# Mutating a minibinder against an HTH hxlR-type protein

The target is an HTH hxlR-type domain-containing protein from Pseudomonadota.

Target sequence: MPFAACPVDNALRLVSGKWKPRILYRLSLGTQRFGELKRSIPGVTQRILTLQLRELEHDGLVHREVYAEVPPKVEYSLTPAAVSIGQVLMKFGEWFEEYSKDLNSAKEQNQKAG

Starting binder sequence: SIFEFLSEEVKKYSKKQKEIAFKLLPAFFPFISEEALEELIKRYKDNPDARELFTMALEAYKEINQ

This is the structural model for those sequences.
């Protein structure tokens, strides 16, 4: 999962209007149709989601696929670039978690020695 | 090194993709403080890849939290 779970909703509430991280997170869990995606993102309107997906597609982060059937099926997924971004974020987070453990261990040994 | 790897991957991004990536960082890792990032920049001052990554991360955290 390129965009692994964290307390995303807290940060997103603080920065108001940042729908793109929520969209990218949901698409990291799998390919979704518009309605599925809309239902998974509390508070997003159809108009907002449409505009955000259009921008993400233009920026090369989301792929929109239209299947010629009746009625047409439209699916959204992450592009390879978006998957890569998620992997970079995951690697940074993993490193920082290990750094934090090392820092805490040094503090504990220092306190015991003192 | 991990910093060289991460820096090289980020360099492949367009300007817009970099902007989006760094705005995502605080959303996924809200527990990383600005003070910790400032300390990391100082600690890794002789590592250009680490310095670049932590500086960009700090700027993203400041934009969201301040």

All structures and binding effects described here were predicted from computer models, not measured.

## 1. Leu24 and Ile32

Placing tryptophan at the binder's Leu24 and leucine at Ile32 was computed to be strongly unfavorable. Leu24 in helix 2 had nestled among the target's Pro21, Leu24 and Leu89, while loop residue Ile32 met target Phe92 and Phe96. The variant could not be placed reliably, perhaps because tryptophan overfilled a leucine-sized space. The starting design remained the running best.

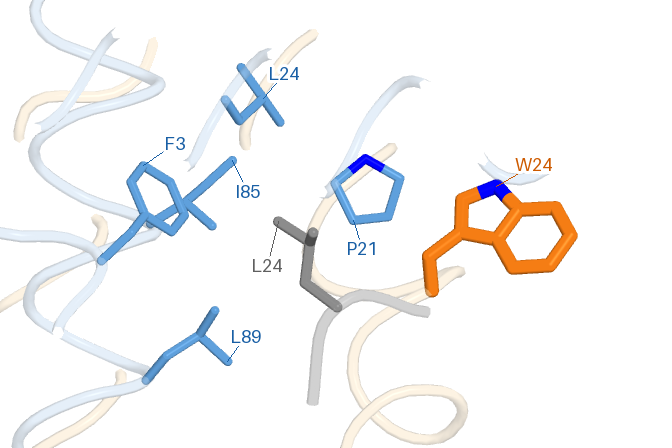
Tryptophan in place of binder Leu24 near target Pro21, Leu24 and Leu89, with old side chains gray, new ones orange and target residues blue. Each close-up shows one of several predicted models, with close polar atoms joined by dashes; the text follows the consensus of the predictions, so the two can differ.

## 2. Glu9 and Glu39

Glycine in place of Glu9, with asparagine in place of Glu39, was computed to be highly unfavorable, leaving the binding mode uncertain. Glu9 had rested against target Val88, whereas Glu39 only grazed target Tyr99. Glycine removes the side chain and tends to destabilize helices, so helix 1 may have suffered.

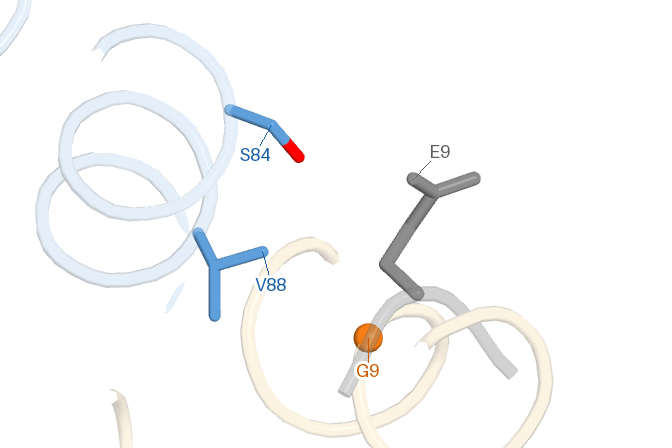
Glycine in place of binder Glu9, near target Ser84 and Val88.

## 3. Lys16 and Gln17

A variant with tyrosine in place of Lys16 and arginine in place of Gln17 was computed to be very unfavorable. In helix 2, Lys16 had lain against target Asp59, while Gln17 hydrogen-bonded to that aspartate's backbone and touched target Leu61. No dependable arrangement emerged, possibly because the larger side chains disrupted this polar attachment.

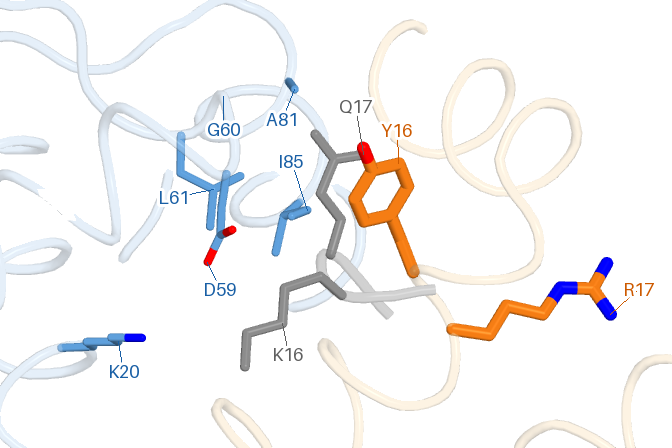
Tyrosine and arginine in place of binder Lys16 and Gln17, near target Asp59 and Leu61.

## 4. Pro30 and Leu37

Leucine in place of Pro30 and glycine in place of Leu37 were together computed to be strongly unfavorable, with no trustworthy complex. Neither original residue touched the target consistently, so contacts did not explain this. The mutations may have loosened the binder's own loop and helix 3.

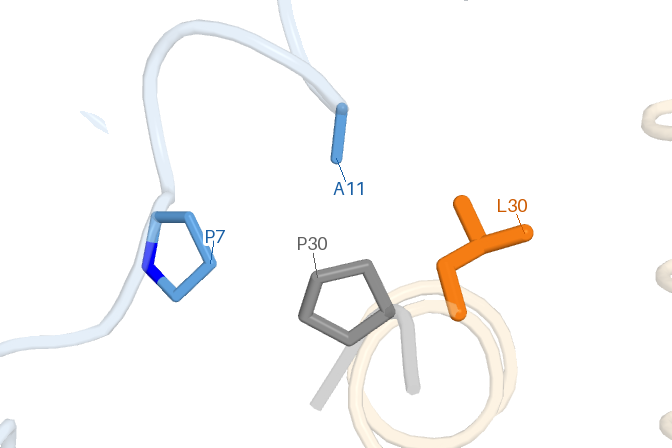
Leucine in place of binder Pro30, with target Pro7 and Ala11.

## 5. Gln17 and Ile32

The calculated effect of glutamate in place of Gln17 and valine in place of Ile32 was highly unfavorable, and the binder's position became unclear. Charged glutamate cannot donate a hydrogen bond to the backbone of target Asp59, and it risks repelling that residue. The shorter valine may also have covered target Phe92 and Phe96 less well.

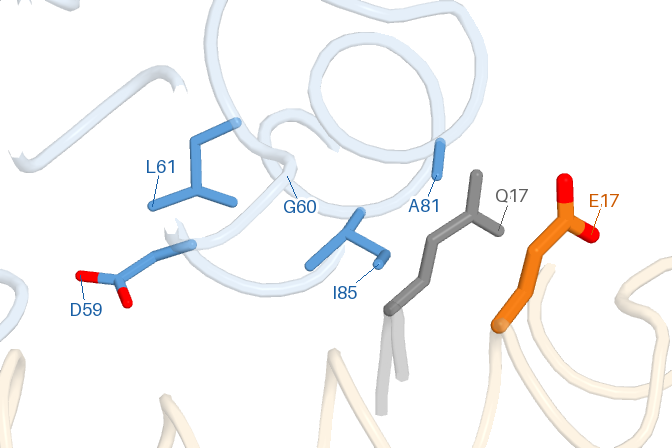
Glutamate in place of binder Gln17, near target Asp59 and Leu61.

## 6. Gln17 and Ala36

Asparagine in place of Gln17, combined with glycine in place of Ala36, was computed to be very unfavorable and gave no reliable fit. Asparagine keeps the amide but may have been too short to reach target Asp59. In helix 3, glycine removed the methyl group that had touched target Phe96.

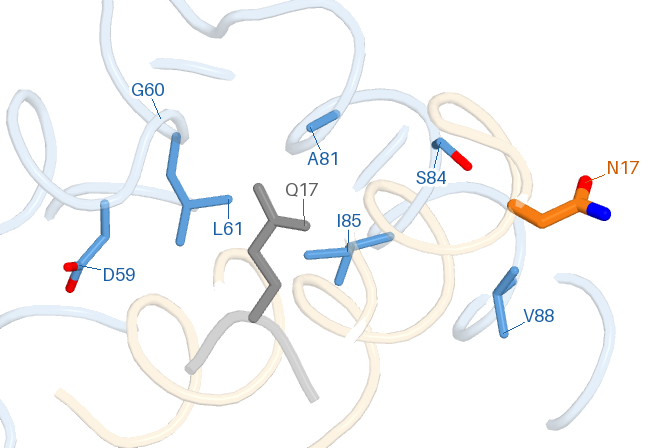
Asparagine in place of binder Gln17, near target Asp59, Gly60 and Leu61.

## 7. Phe28 and Tyr44

Leucine in place of Phe28 and phenylalanine in place of Tyr44 were computed to be favorable, and this variant became the running best. In helix 2, Leu28 kept target Leu89 but gave up target Phe3 and Tyr25. In helix 3, Phe44 retained target Trp95 and added Tyr99. Binder Ile32 also lost target Phe92.

Shedding the hydroxyl at position 44 may have suited its aromatic surroundings, although neither mutation was tested alone.

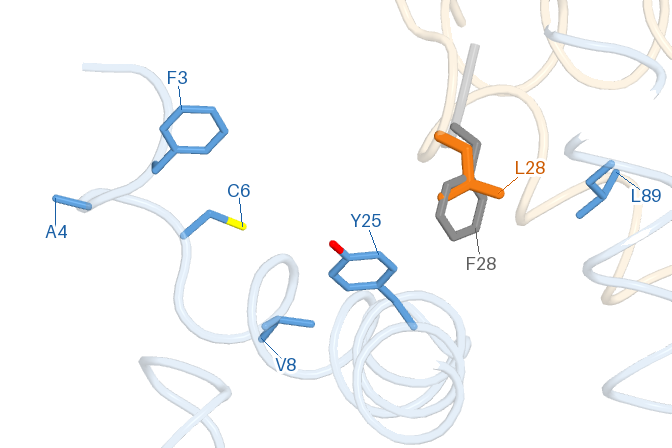
Leucine in place of binder Phe28, with target Phe3, Tyr25 and Leu89.

## 8. Gln17 and Ala21

On the new running best, asparagine in place of Gln17 and leucine in place of Ala21 were computed to be strongly unfavorable. The model found no convincing placement. The shortened amide again put the bond to target Asp59 at risk, while leucine added bulk where a small alanine in helix 2 had met target Ile85.

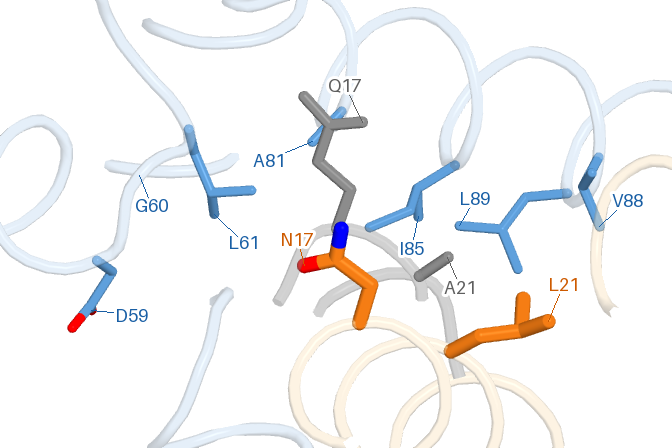
Asparagine and leucine in place of binder Gln17 and Ala21, near target Asp59 and Ile85.

## 9. Leu6

Isoleucine in place of Leu6 was computed to be highly unfavorable by itself, with no well-defined binding mode. From helix 1, Leu6 had contacted target Val88, Lys91 and Phe92. The two side chains are equal in size, but isoleucine branches closer to the backbone, which suggests that shape mattered as well as hydrophobicity.

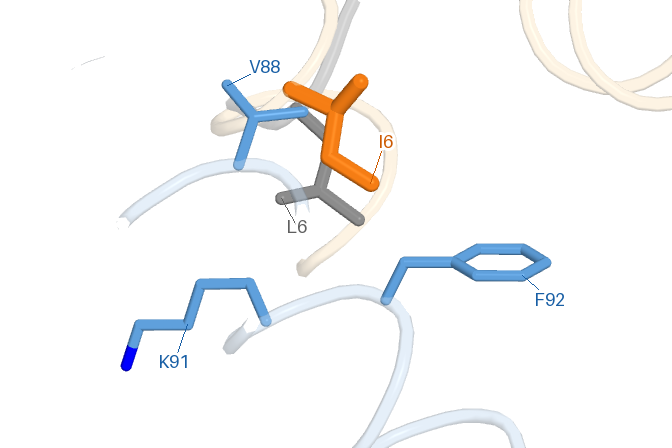
Isoleucine in place of binder Leu6, near target Val88, Lys91 and Phe92.

## 10. Phe29 and Arg43

With leucine in place of Phe29 and tryptophan in place of Arg43, the computed effect was very unfavorable and the complex uncertain. Loop residue Phe29 had covered target Leu89, Met90 and Gly93, and Arg43 in helix 3 had hydrogen-bonded to target Tyr99. A flat ring can lie close over glycine, which leucine may not have managed, and tryptophan probably could not reproduce arginine's bond.

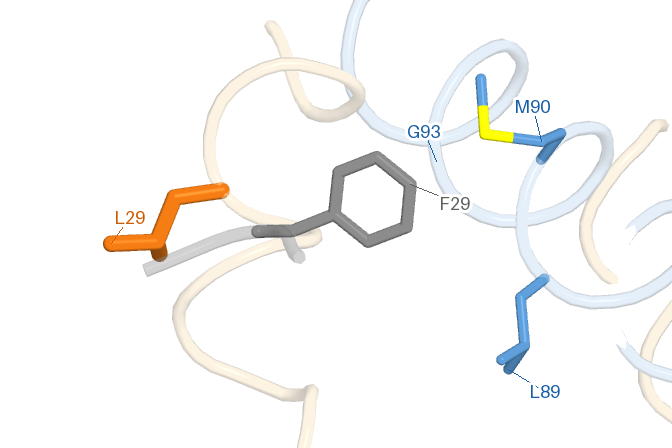
Leucine in place of binder Phe29, near target Leu89, Met90 and Gly93.

## 11. Ala27

Isoleucine in place of Ala27 was computed to be strongly favorable and joined the running best. Alanine in helix 2 had only brushed target Pro21, but isoleucine pressed against both Pro21 and Tyr25, plausibly filling unused hydrophobic space.

Elsewhere, binder Val10, Tyr13 and Ile20 gained contact with target Val88, Ala81 and Lys20, respectively. Binder Phe5 left target Lys91, and Tyr13 lost its hydrogen bonds to the backbone of target Ser84 and Ile85.

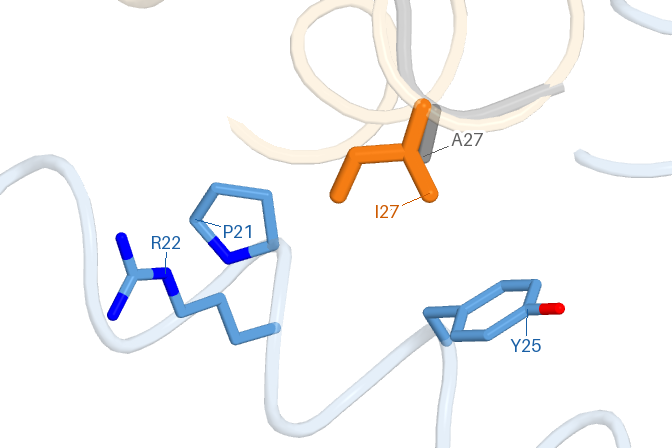
Isoleucine in place of binder Ala27, near target Pro21 and Tyr25.

## 12. Lys16 and Leu25

Arginine in place of both Lys16 and Leu25 was computed to be highly unfavorable, and no credible arrangement was found. Lys16 had formed a salt bridge with target Asp59, which arginine could in principle preserve. The likelier problem was position 25 in helix 2, where a charge replaced a leucine lying against target Leu89 and Phe92.

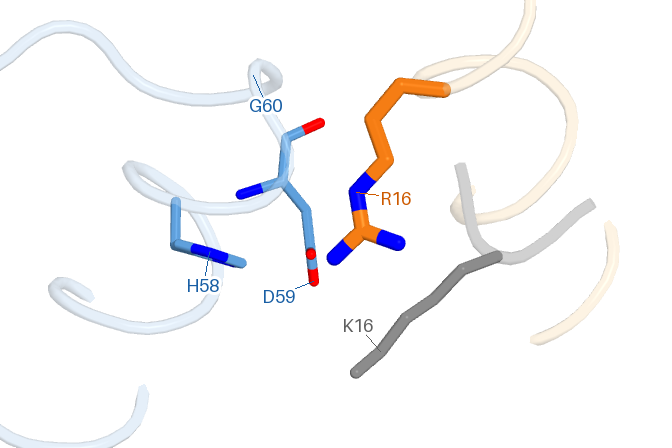
Arginine in place of binder Lys16, near target His58, Asp59 and Gly60.

## 13. Ala21 and Phe54

Putting leucine in place of both Ala21 and Phe54 was computed to be very unfavorable. Leu21 kept target Ile85 and added Leu89, and binder Phe5 regained target Lys91. In helix 4, however, Leu54 held only target Phe92, losing Trp95. Either the missing aromatic contact or crowding at position 21 could have outweighed the additions.

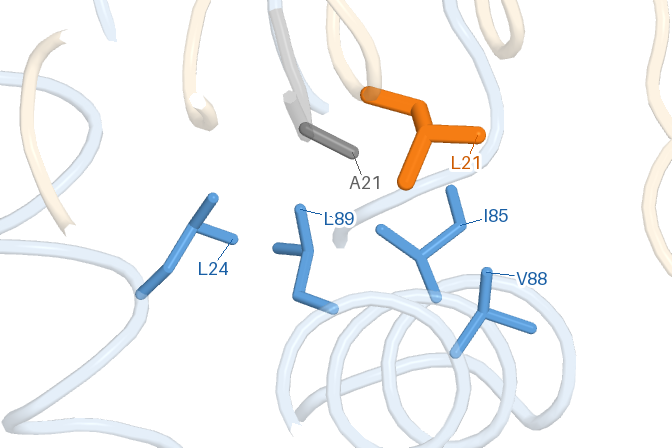
Leucine in place of binder Ala21, near target Ile85 and Leu89.

## 14. Ala36 and Glu63

Valine in place of Ala36 and tryptophan in place of Glu63 were computed to be favorable, and both were carried forward. Val36 still met target Phe96. In helix 4, Glu63 had scarcely reached target Lys18, whereas Trp63 spread across Gly17, Lys18 and Pro21. The broad ring plausibly suited this surface, but its share of the gain was not isolated.

The backbone of binder Gln66 also formed a hydrogen bond with target Lys18, and binder Ile20 reached target Asp59. Binder Phe44 lost target Tyr99.

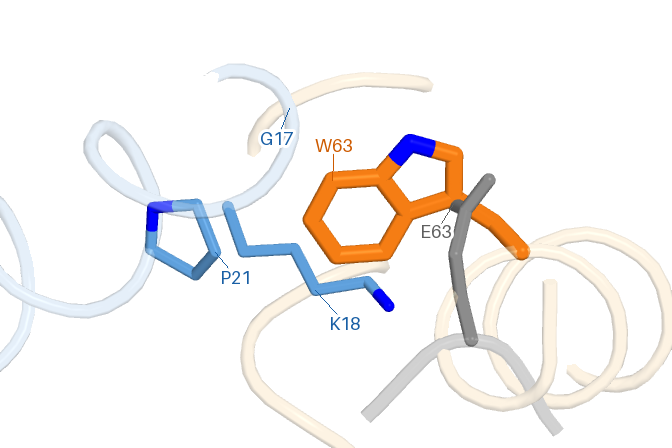
Tryptophan in place of binder Glu63, near target Gly17, Lys18 and Pro21.

## 15. Ile20 and Leu53

Glutamine in place of Ile20, with methionine in place of Leu53, was computed to be strongly unfavorable. In helix 2, Gln20 kept target Leu61 but lost Lys20 and Asp59, while Met53 in helix 4 no longer held target Phe92. The binder shifted, and its Leu6, Val10 and Tyr13 lost contacts too. The original branched side chains may have helped seat it.

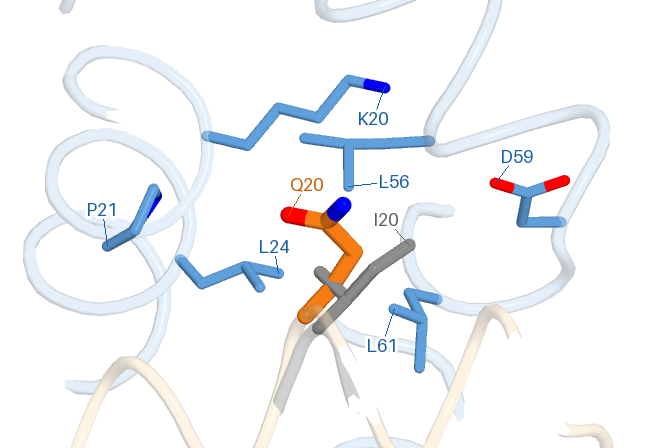
Glutamine in place of binder Ile20, near target Lys20, Asp59 and Leu61.

## 16. Tyr13 and Ile27

Phenylalanine in place of Tyr13 and aspartate in place of Ile27 were computed to be highly unfavorable. Lacking a hydroxyl, loop residue Phe13 lost the hydrogen bond to target Ser84 and traded target Ala81 for Val88. Asp27 hardly reached target Pro21, consistent with a short, charged side chain suiting that nonpolar spot poorly. Binder Leu6, Val10 and Phe22 also lost contacts.

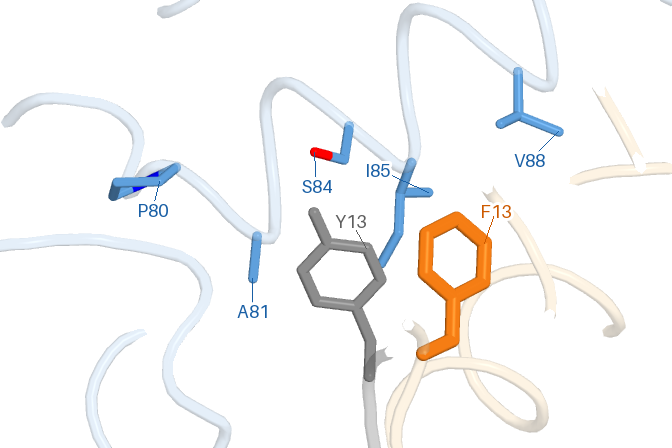
Phenylalanine in place of binder Tyr13, near target Ala81, Ser84 and Val88.

## What the predictions favored

The best design overall was variant 14, carrying Ile27, Leu28, Val36, Phe44 and Trp63. It was computed to be far more favorable than the start, with a confidently modelled interface.

Final binder sequence: SIFEFLSEEVKKYSKKQKEIAFKLLPILFPFISEEVLEELIKRFKDNPDARELFTMALEAYKWINQ

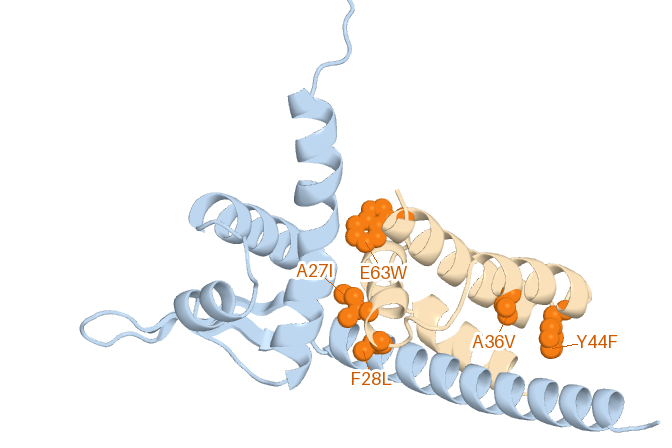
The final complex, with the target pale blue, the binder pale orange and the mutated side chains as orange spheres.

The predictions favored hydrophobic coverage of the target helix running from Ile85 to Tyr99. On the binder, this meant leucines at 6, 24, 25 and 53, phenylalanines at 29, 44 and 54, and aliphatic residues at 32 and 36. Around target Pro21, they favored isoleucine at binder position 27 and, in a paired mutation, tryptophan at 63. Both sites had barely been in contact before.

The favored design also kept binder Ile20 against target Leu61, along with polar links from binder Tyr13 to target Ser84, Gln17 to the Asp59 backbone, and Arg43 to Tyr99.

The predictions argued against replacing the binder's Gln17, introducing glycine into its helices, adding charge at 25 or 27, or adding bulk at 21 or 24, though all these warnings came from paired mutations. The clearest single warning was to avoid isoleucine in place of binder Leu6.